# Side-chain edits in a minibinder against an RCK C-terminal domain

A lone tyrosine, the only one in the target sequence, sits on a strand of the binding site in the RCK C-terminal domain-containing protein from Archangium gephyra. The site consists mostly of strands, with leucines and valines among polar and charged residues. All structures and binding outcomes described here are computed predictions, not measurements.

Target sequence: MQSSTELPNGYALAELRVPEHAAGKSLQELRLRQTHGLNVVAIQHRGVVNEPIPEAMLCAGEVLLVAGRGERVAALARLWDPER

Starting minibinder, 93 residues: QSEKEKLLQKLLENLMAVFADEFADEEDDDNGSKTTATITIKIKFKGNGKEYEFNFNAKITISAEVAEIIEENPDEMQEYMQKAGKFLAKRLA

Here is the predicted structure of the unmutated complex.
């Protein structure tokens, strides 16, 4: 399900599936902007796209729509790869 | 349908603010003067056999320097918003 599109100035917009080890944490607890340089734009839950709610707990299988530099997107995608 | 278009507009407004904020973080973290910039963008695109047209007026608080950079790169912001809009519209349909 992960997909991405290139944006100007080296930025990307991508879909990242929430892995089991990140489930149970909120967007606030993950600190994606501070730690990974990524901003969550939207979240897809059970096929429905909604605004992110910082304090709401994430479920495995939810998809985060994130924006940031392409290298940062790729790094987090590798970290969240279930084959690791 | 009208709710999906309102959501898409809101998400795109959030993206516009993210893009402007990334410019501010990358250029300079100045604690001095700030200004409220109004970004006005009109976007048209097609998705899922449907045409979308959105007008955005977003107020963001940024340094005068960052506001000038955005003003100097109008095509870049427009392209950013059009690509993001097509990407998001496919997910909302």
């Amino acid at each position: 399900m992960q997909s991405s599109t290139e944006l100007p100035n080296g930025y990307a917009l991508a879909e990242l599936r929430v892995p089991e080890h990140a489930a149970g944490k909120s967007l606030q607890e993950l600190r994606l902007r501070q730690t990974h340089g990524l901003n969550v734009v939207a979240i897809q839950h059970r096929g429905v796209v909604n605004e992110p709610i910082p304090e709401a707990m994430l479920c495995a299988g939810e998809v985060l729509l994130v924006a940031g530099r392409g290298e940062r997107v790729a790094a987090l995608a590798r970290l969240w790869d279930p084959e690791r | 349908q009208s709710e999906k278009e309102k959501l898409l507009q809101k998400l795109l407004e959030n993206l516009m603010a993210v893009f402007a904020d990334e410019f501010a973080d990358e250029e300079d973290d100045d604690n001095g003067s700030k200004t409220t910039a109004t970004i006005t963008i009109k976007i048209k695109f097609k998705g899922n056999g449907k045409e979308y047209e959105f007008n955005f007026n977003a107020k963001i608080t940024i340094s005068a320097e960052v506001a000038e950079i955005i003003e100097e790169n109008p095509d870049e912001m427009q392209e950013y918003m059009q690509k993001a809009g097509k990407f998001l519209a496919k997910r909302l349909a």

The binder meets the target mainly through helices 1 and 3. Helix 1 lies against target Tyr11, Leu13, Asn39, Val41 and Ala42, with salt bridges to target Arg33 and Glu51. Helix 3 covers the target's N-terminal stretch, along with its Leu13, Glu15, Val49 and Leu65. Each variant is built on and compared with the template, meaning the best design so far.

## 1. V18F+F19Y

With V18F+F19Y in helix 1, predicted binding is stronger, and the variant becomes the template. Binder Val18 touches only target Asn39, whereas the larger Phe18 also reaches Tyr11, Arg33, Ala67 and Gly68. Binder Phe19 has no steady partner, but Tyr19 hydrogen-bonds to target Asn9 and rests against target Tyr11. Both rings plausibly fill unused space, so neither edit takes sole credit.

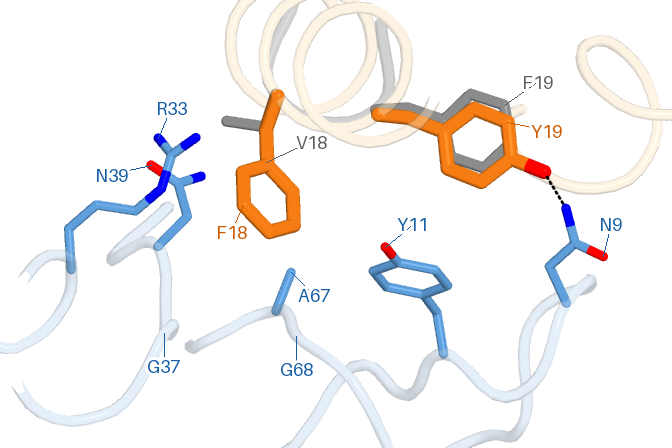
V18F+F19Y near target Asn9, Tyr11, Arg33 and Asn39, with old side chains gray, new ones orange and target residues blue. The close-ups each come from a single predicted structure, whose polar contacts are dashed; the description keeps to bonds found in a majority of the models.

## 2. E76D+R91G

E76D+R91G, in helix 3, is predicted to be harmful and is not kept. Shortening binder Glu76 costs its hydrogen bond to target Asn9, and removing the binder's Arg91 side chain ends its packing and salt bridge with target Glu15. Either loss could matter, and glycine may also loosen the helix.

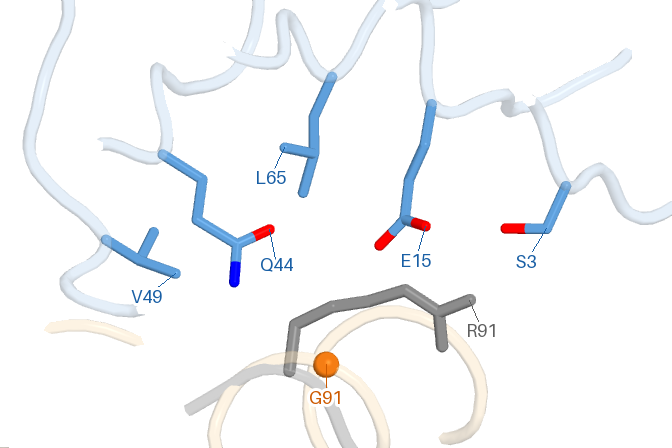
R91G beside target Glu15, Gln44 and Val49.

## 3. E76Y+E79M+L88Y

Computed binding goes down sharply with E76Y+E79M+L88Y, so the template stays. In helix 3, Tyr88 extends the leucine's contact with target Leu13 to Val41 and Leu65. However, binder Tyr76 lacks the hydrogen bond to target Asn9, Met79 leaves target Pro8, and binder Leu15 loses target Val41. The bulkier residue 88 may displace existing packing as it adds its own.

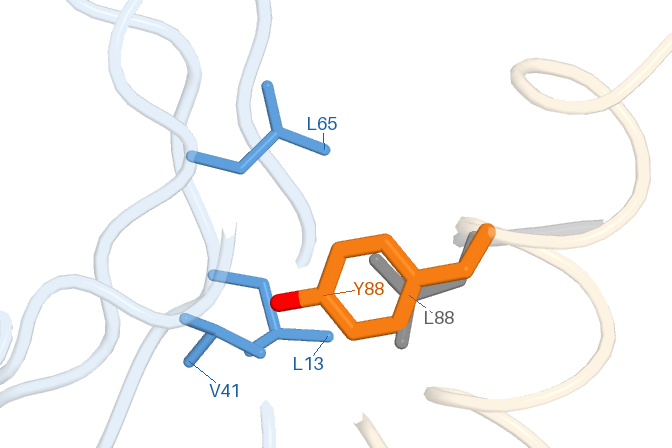
L88Y among target Leu13, Val41 and Leu65.

## 4. K10H+Y19T+F23Y

The K10H+Y19T+F23Y variant is predicted to bind more weakly and is set aside. Binder His10 hydrogen-bonds to target Glu51 but, being mostly uncharged, does not replace the lysine's salt bridge. Binder Thr19 gives up the tyrosine's contacts with target Asn9 and Tyr11, while residue 23 only grazes that asparagine with either ring. The lost charge and the lost ring at 19 are both plausible causes.

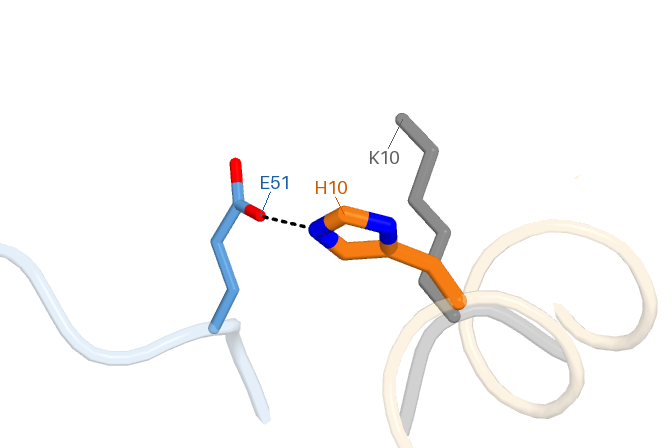
K10H next to target Glu51.

## 5. S33P+A58V+Y80L

S33P+A58V+Y80L makes the design far more likely to bind, by the model, and all three edits are carried forward. The contacts do not explain this. Leu80 in helix 3 lies against target Leu7 and Pro8, as the tyrosine does, and binder positions 33 (a loop) and 58 (strand 2) have no steady target partner. Proline may stiffen the loop, valine may favor the strand, or leucine may better suit the nonpolar patch.

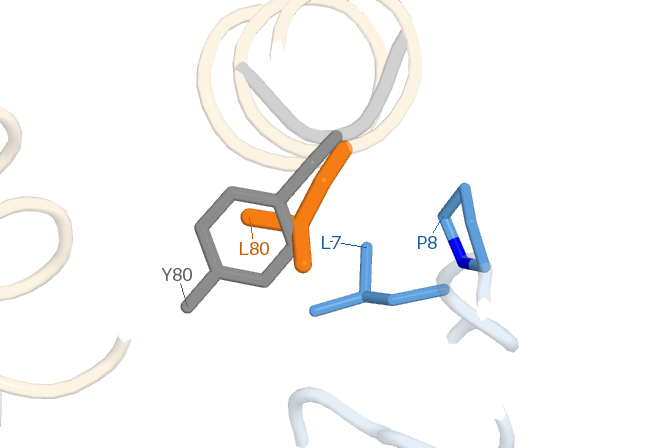
Y80L against target Leu7 and Pro8.

## 6. N14W+L80Y+F87T

Predicted binding is much weaker after N14W+L80Y+F87T, which is discarded. The variant cannot be placed reliably on the target, so its contacts are unknown. In the template, binder Asn14 hydrogen-bonds to target Asn39, and binder Phe87 covers target Ser4, Thr5, Leu13 and Glu15. Tryptophan may crowd the first spot and threonine may underfill the second, with any effect of restoring Tyr80 mixed in.

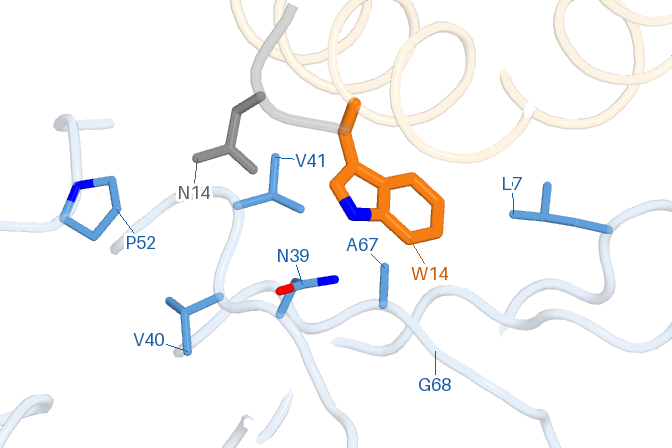
N14W near target Asn39, Val40 and Val41.

## 7. N14A+F18Y+E79D

N14A+F18Y+E79D lowers computed binding, leaving the template in place. Binder Ala14 has no side-chain group to hydrogen-bond with target Asn39. Binder Tyr18 touches target Asn39 and Val41 but loses Tyr11, Arg33, Ala67 and Gly68, which suggests that its hydroxyl fits poorly where the phenylalanine sits. The shorter Asp79 in helix 3 hardly reaches target Pro8.

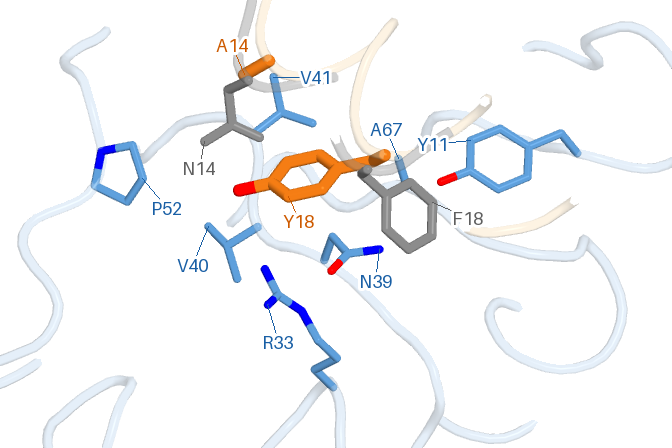
F18Y+N14A with target Tyr11, Arg33, Asn39 and Val41.

## 8. D21E+D25E

D21E+D25E is predicted to be harmless but brings no clear gain, and is not adopted. The longer Glu21 in helix 1 turns a marginal contact with target Arg33 into a salt bridge, and Glu25 in the following loop just brushes that arginine. Competition from water may leave such a charge pair with little net value.

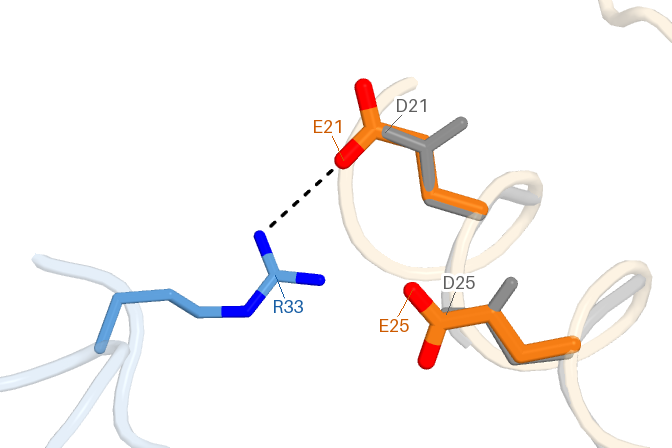
D21E+D25E beside target Arg33.

## 9. K10R+E22S

With K10R+E22S, the design is less likely to bind, by the model, and the template is unchanged. Binder Arg10 keeps the lysine's packing and salt bridge with target Glu51. Binder Ser22 keeps the glutamate's hydrogen bond to target Tyr11 but loses its salt bridge to target Arg33. That loss may contribute, although binder Asp21 now pairs with the arginine.

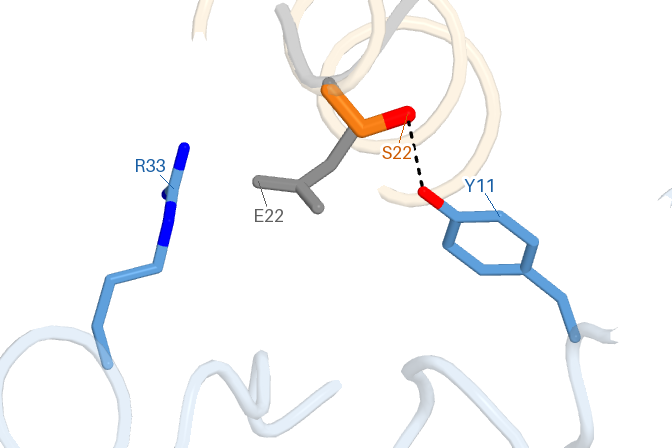
E22S near target Tyr11 and Arg33.

## 10. K10R+E22S+N73M

Computed binding goes up with K10R+E22S+N73M, and this variant becomes the template. Binder Arg10 again pairs with target Glu51, Ser22 only skims target Tyr11, and binder Leu15 picks up target Leu7. N73M is the sole difference from variant 9, so it accounts for the improvement in this background. Yet this binder loop position has no steady target contact before or after, which points to an indirect effect, perhaps on how helix 3 is seated.

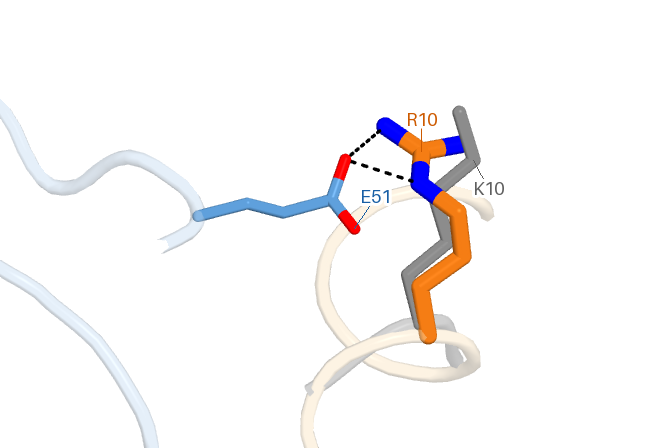
K10R next to target Glu51.

## 11. D21E+D25E

On the new template, D21E+D25E leaves predicted binding about level and is not retained. Binder residue 21 forms a salt bridge with target Arg33 as either acid, and residue 25 has no lasting contact as either. Side-chain length appears to matter little here.

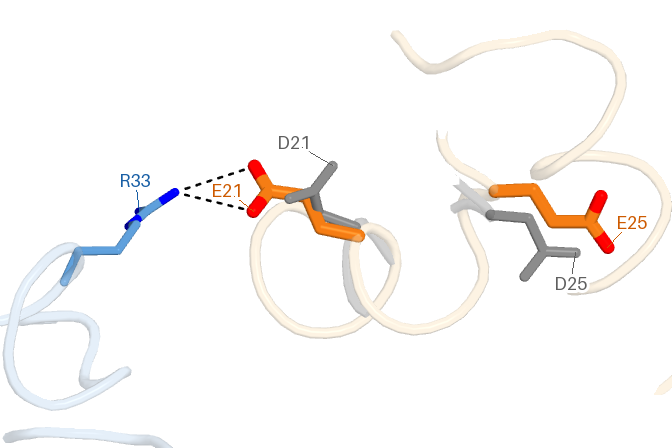
D21E+D25E with target Arg33.

## 12. F18V+F56I

F18V+F56I weakens predicted binding and is dropped. Binder Val18 keeps only target Asn39 from the broad patch under the phenylalanine, and binder Asn14 loses its hydrogen bond to that residue. This is the visible cost, but F56I in strand 2, which has no steady target contact, could also disturb the binder's fold.

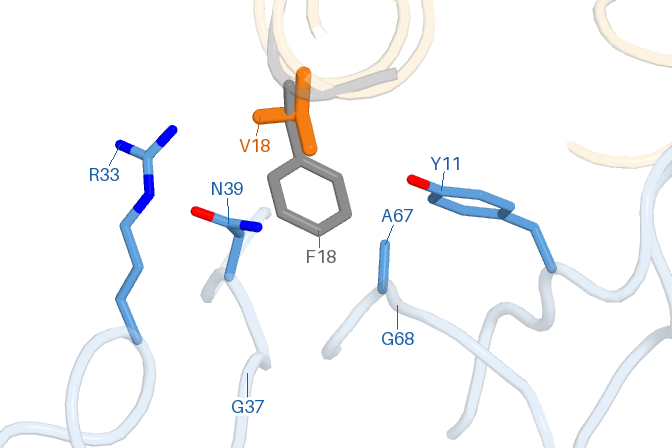
F18V near target Tyr11, Arg33, Asn39 and Ala67.

## 13. N14W+Y19Q+L92V

N14W+Y19Q+L92V is predicted to be very harmful, and the template stands. No trustworthy arrangement of the complex emerges. In the template, binder Asn14 bonds to target Asn39, Tyr19 lies on target Asn9 and Tyr11, and Leu92 meets target Val49. Variant 6 shares both N14W and this result, casting suspicion on the bulky tryptophan without isolating it.

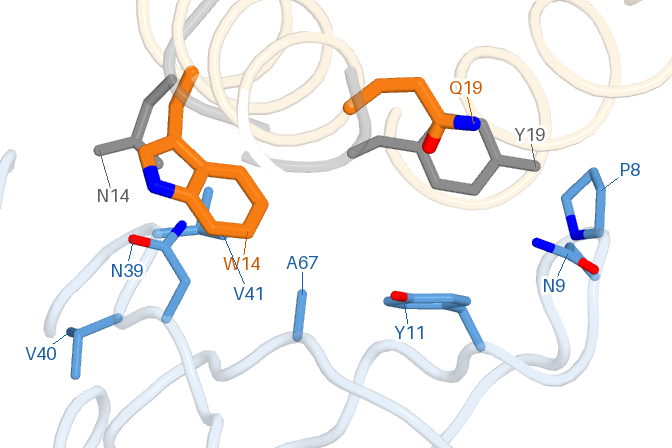
N14W+Y19Q, with the variant laid onto the earlier design's pose, near target Asn9, Tyr11 and Asn39.

## 14. F56I+I62V+S63A

The F56I+I62V+S63A variant is less likely to bind, by the model, and is not kept. None of these strand 2 positions holds a target contact before or after. Elsewhere, binder Leu15 loses target Leu7 while binder Glu26 gains a salt bridge to target Arg69, so the contacts give no clear explanation. Smaller side chains in the strand may support the binding helices less well.

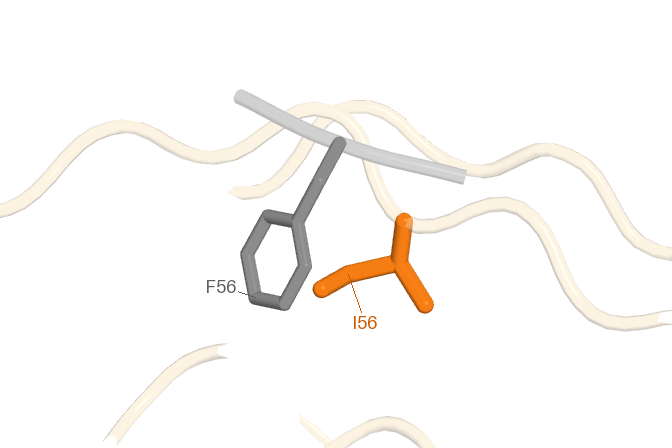
F56I, with the old binder laid onto the new pose and no target residue close enough to draw.

## 15. L15I+E76V+R91K

Computed binding falls with L15I+E76V+R91K, so these edits are left behind. Binder Ile15 keeps target Val41 but trades target Leu7 for Leu13, and binder Val76 still touches target Pro8. Binder Lys91 preserves the salt bridge to target Glu15, exchanging packing on target Leu65 for a hydrogen bond to Ser3. These shifts are modest, and the cost may instead come from placing β-branched isoleucine and valine in helices.

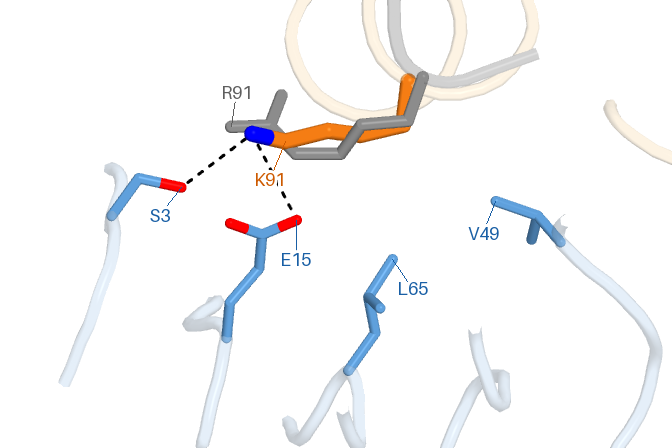
R91K among target Ser3, Glu15, Val49 and Leu65.

## 16. R10K+F18V+L80F

R10K+F18V+L80F gives a variant predicted to bind far more weakly, and it is rejected. Binder Lys10 maintains the salt bridge to target Glu51. Val18 again retreats to target Asn39, and binder Asn14 again loses its hydrogen bond. Binder Phe80 adds target Tyr11 to its contacts, but binder Leu15 loses target Leu7, so the ring may be rearranging nearby packing.

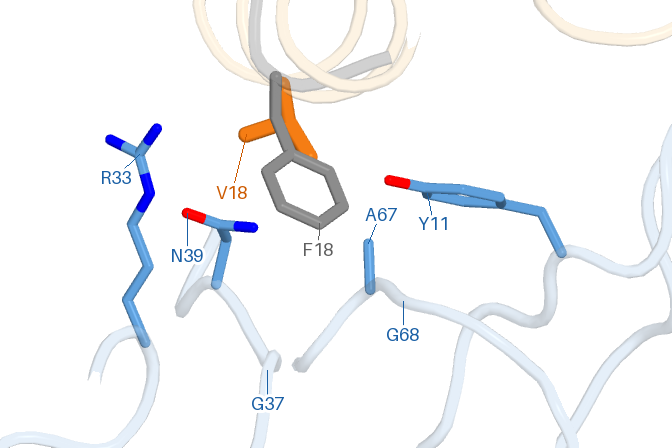
F18V with target Tyr11, Arg33, Asn39 and Gly68.

## 17. L15R+D21N+E79N

After L15R+D21N+E79N, the design is much less likely to bind, by the model, and the template is retained. Its position on the target is too uncertain to assign contacts. Binder Leu15 normally lies against target Leu7 and Val41, a nonpolar setting that probably suits a charged arginine poorly. The other edits remove the charge that pairs with target Arg33 and shorten a side chain that touches target Pro8.

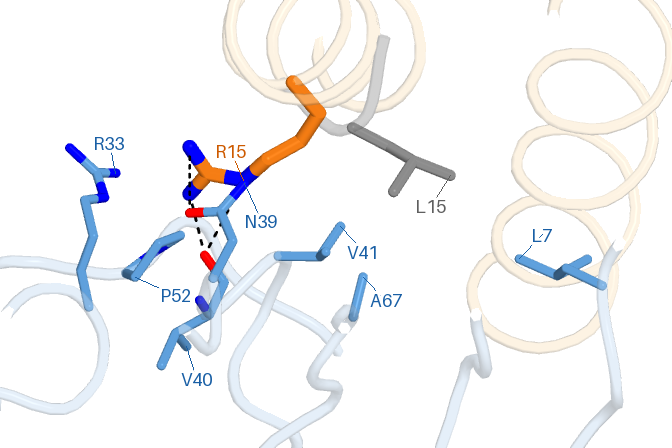
L15R near target Leu7, Asn39 and Val41.

## 18. N55D+L92I

Predicted binding is essentially unchanged by N55D+L92I, which is not carried forward. Ile92, at the end of helix 3, meets target Val49 just as leucine does, so either nonpolar side chain seems adequate. Binder position 55 in strand 2 stays out of the interface.

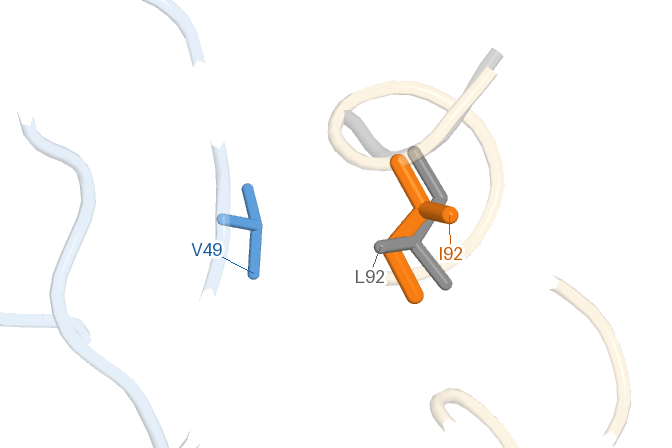
L92I against target Val49.

## 19. R10K+F18V+L80Y

R10K+F18V+L80Y is predicted to be harmful, and the template stays. Binder Lys10 and Tyr80 keep their positions' target partners. Binder Val18 touches target Tyr11 and Asn39 but loses Arg33, Ala67 and Gly68, and the hydrogen bond from binder Asn14 disappears. The decline is smaller than in variant 16, which differs only in having Phe80, so ring size alone does not explain the preferences at that position.

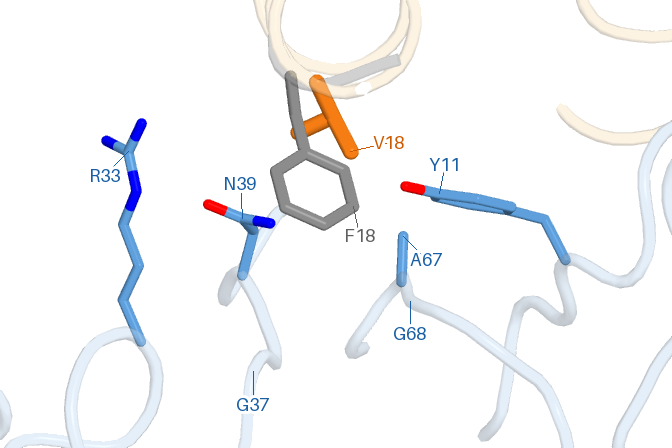
F18V beside target Tyr11, Arg33, Asn39 and Ala67.

## The final design and what the predictions favor

The best design is variant 10, which carries K10R+V18F+F19Y+E22S+S33P+A58V+N73M+Y80L. It is predicted to bind far more tightly than the starting design, and its interface is modelled with confidence.

Final sequence: QSEKEKLLQRLLENLMAFYADSFADEEDDDNGPKTTATITIKIKFKGNGKEYEFNFNVKITISAEVAEIIEEMPDEMQELMQKAGKFLAKRLA

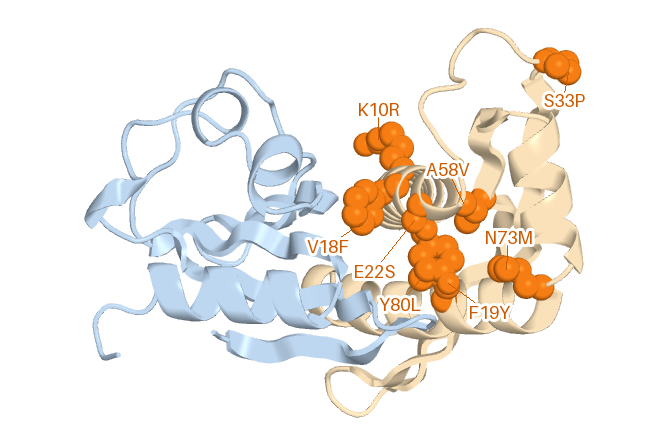
The whole final complex, with the target pale blue, the binder pale orange and side chains that differ from the start as orange spheres.

On helix 1, the predictions favor phenylalanine at 18, spanning target Tyr11, Arg33, Asn39, Ala67 and Gly68, and tyrosine at 19, against target Asn9 and Tyr11. They also favor a compact hydrogen-bonding asparagine at 14 for target Asn39, leucines at 11 and 15 over target Val41, and a positive charge at 10 for target Glu51.

On helix 3, the favored set is Leu80 against target Leu7 and Pro8, glutamates at 76 and 79 beside that proline, Phe87 and Leu88 over target Leu13, and Arg91 paired with target Glu15. Binder position 92 accepts leucine or isoleucine, and positions 21 and 25 accept either acid. Away from the interface, binder Met73 is predicted to help, and Pro33 and Val58 accompany a large gain.

Most edits come in groups, so the cautions are inferences. The predictions disfavor binders with valine or tyrosine at 18, tryptophan at 14, arginine at 15, smaller polar residues at 19 or 87, glycine at 91, or trimmed side chains in strand 2.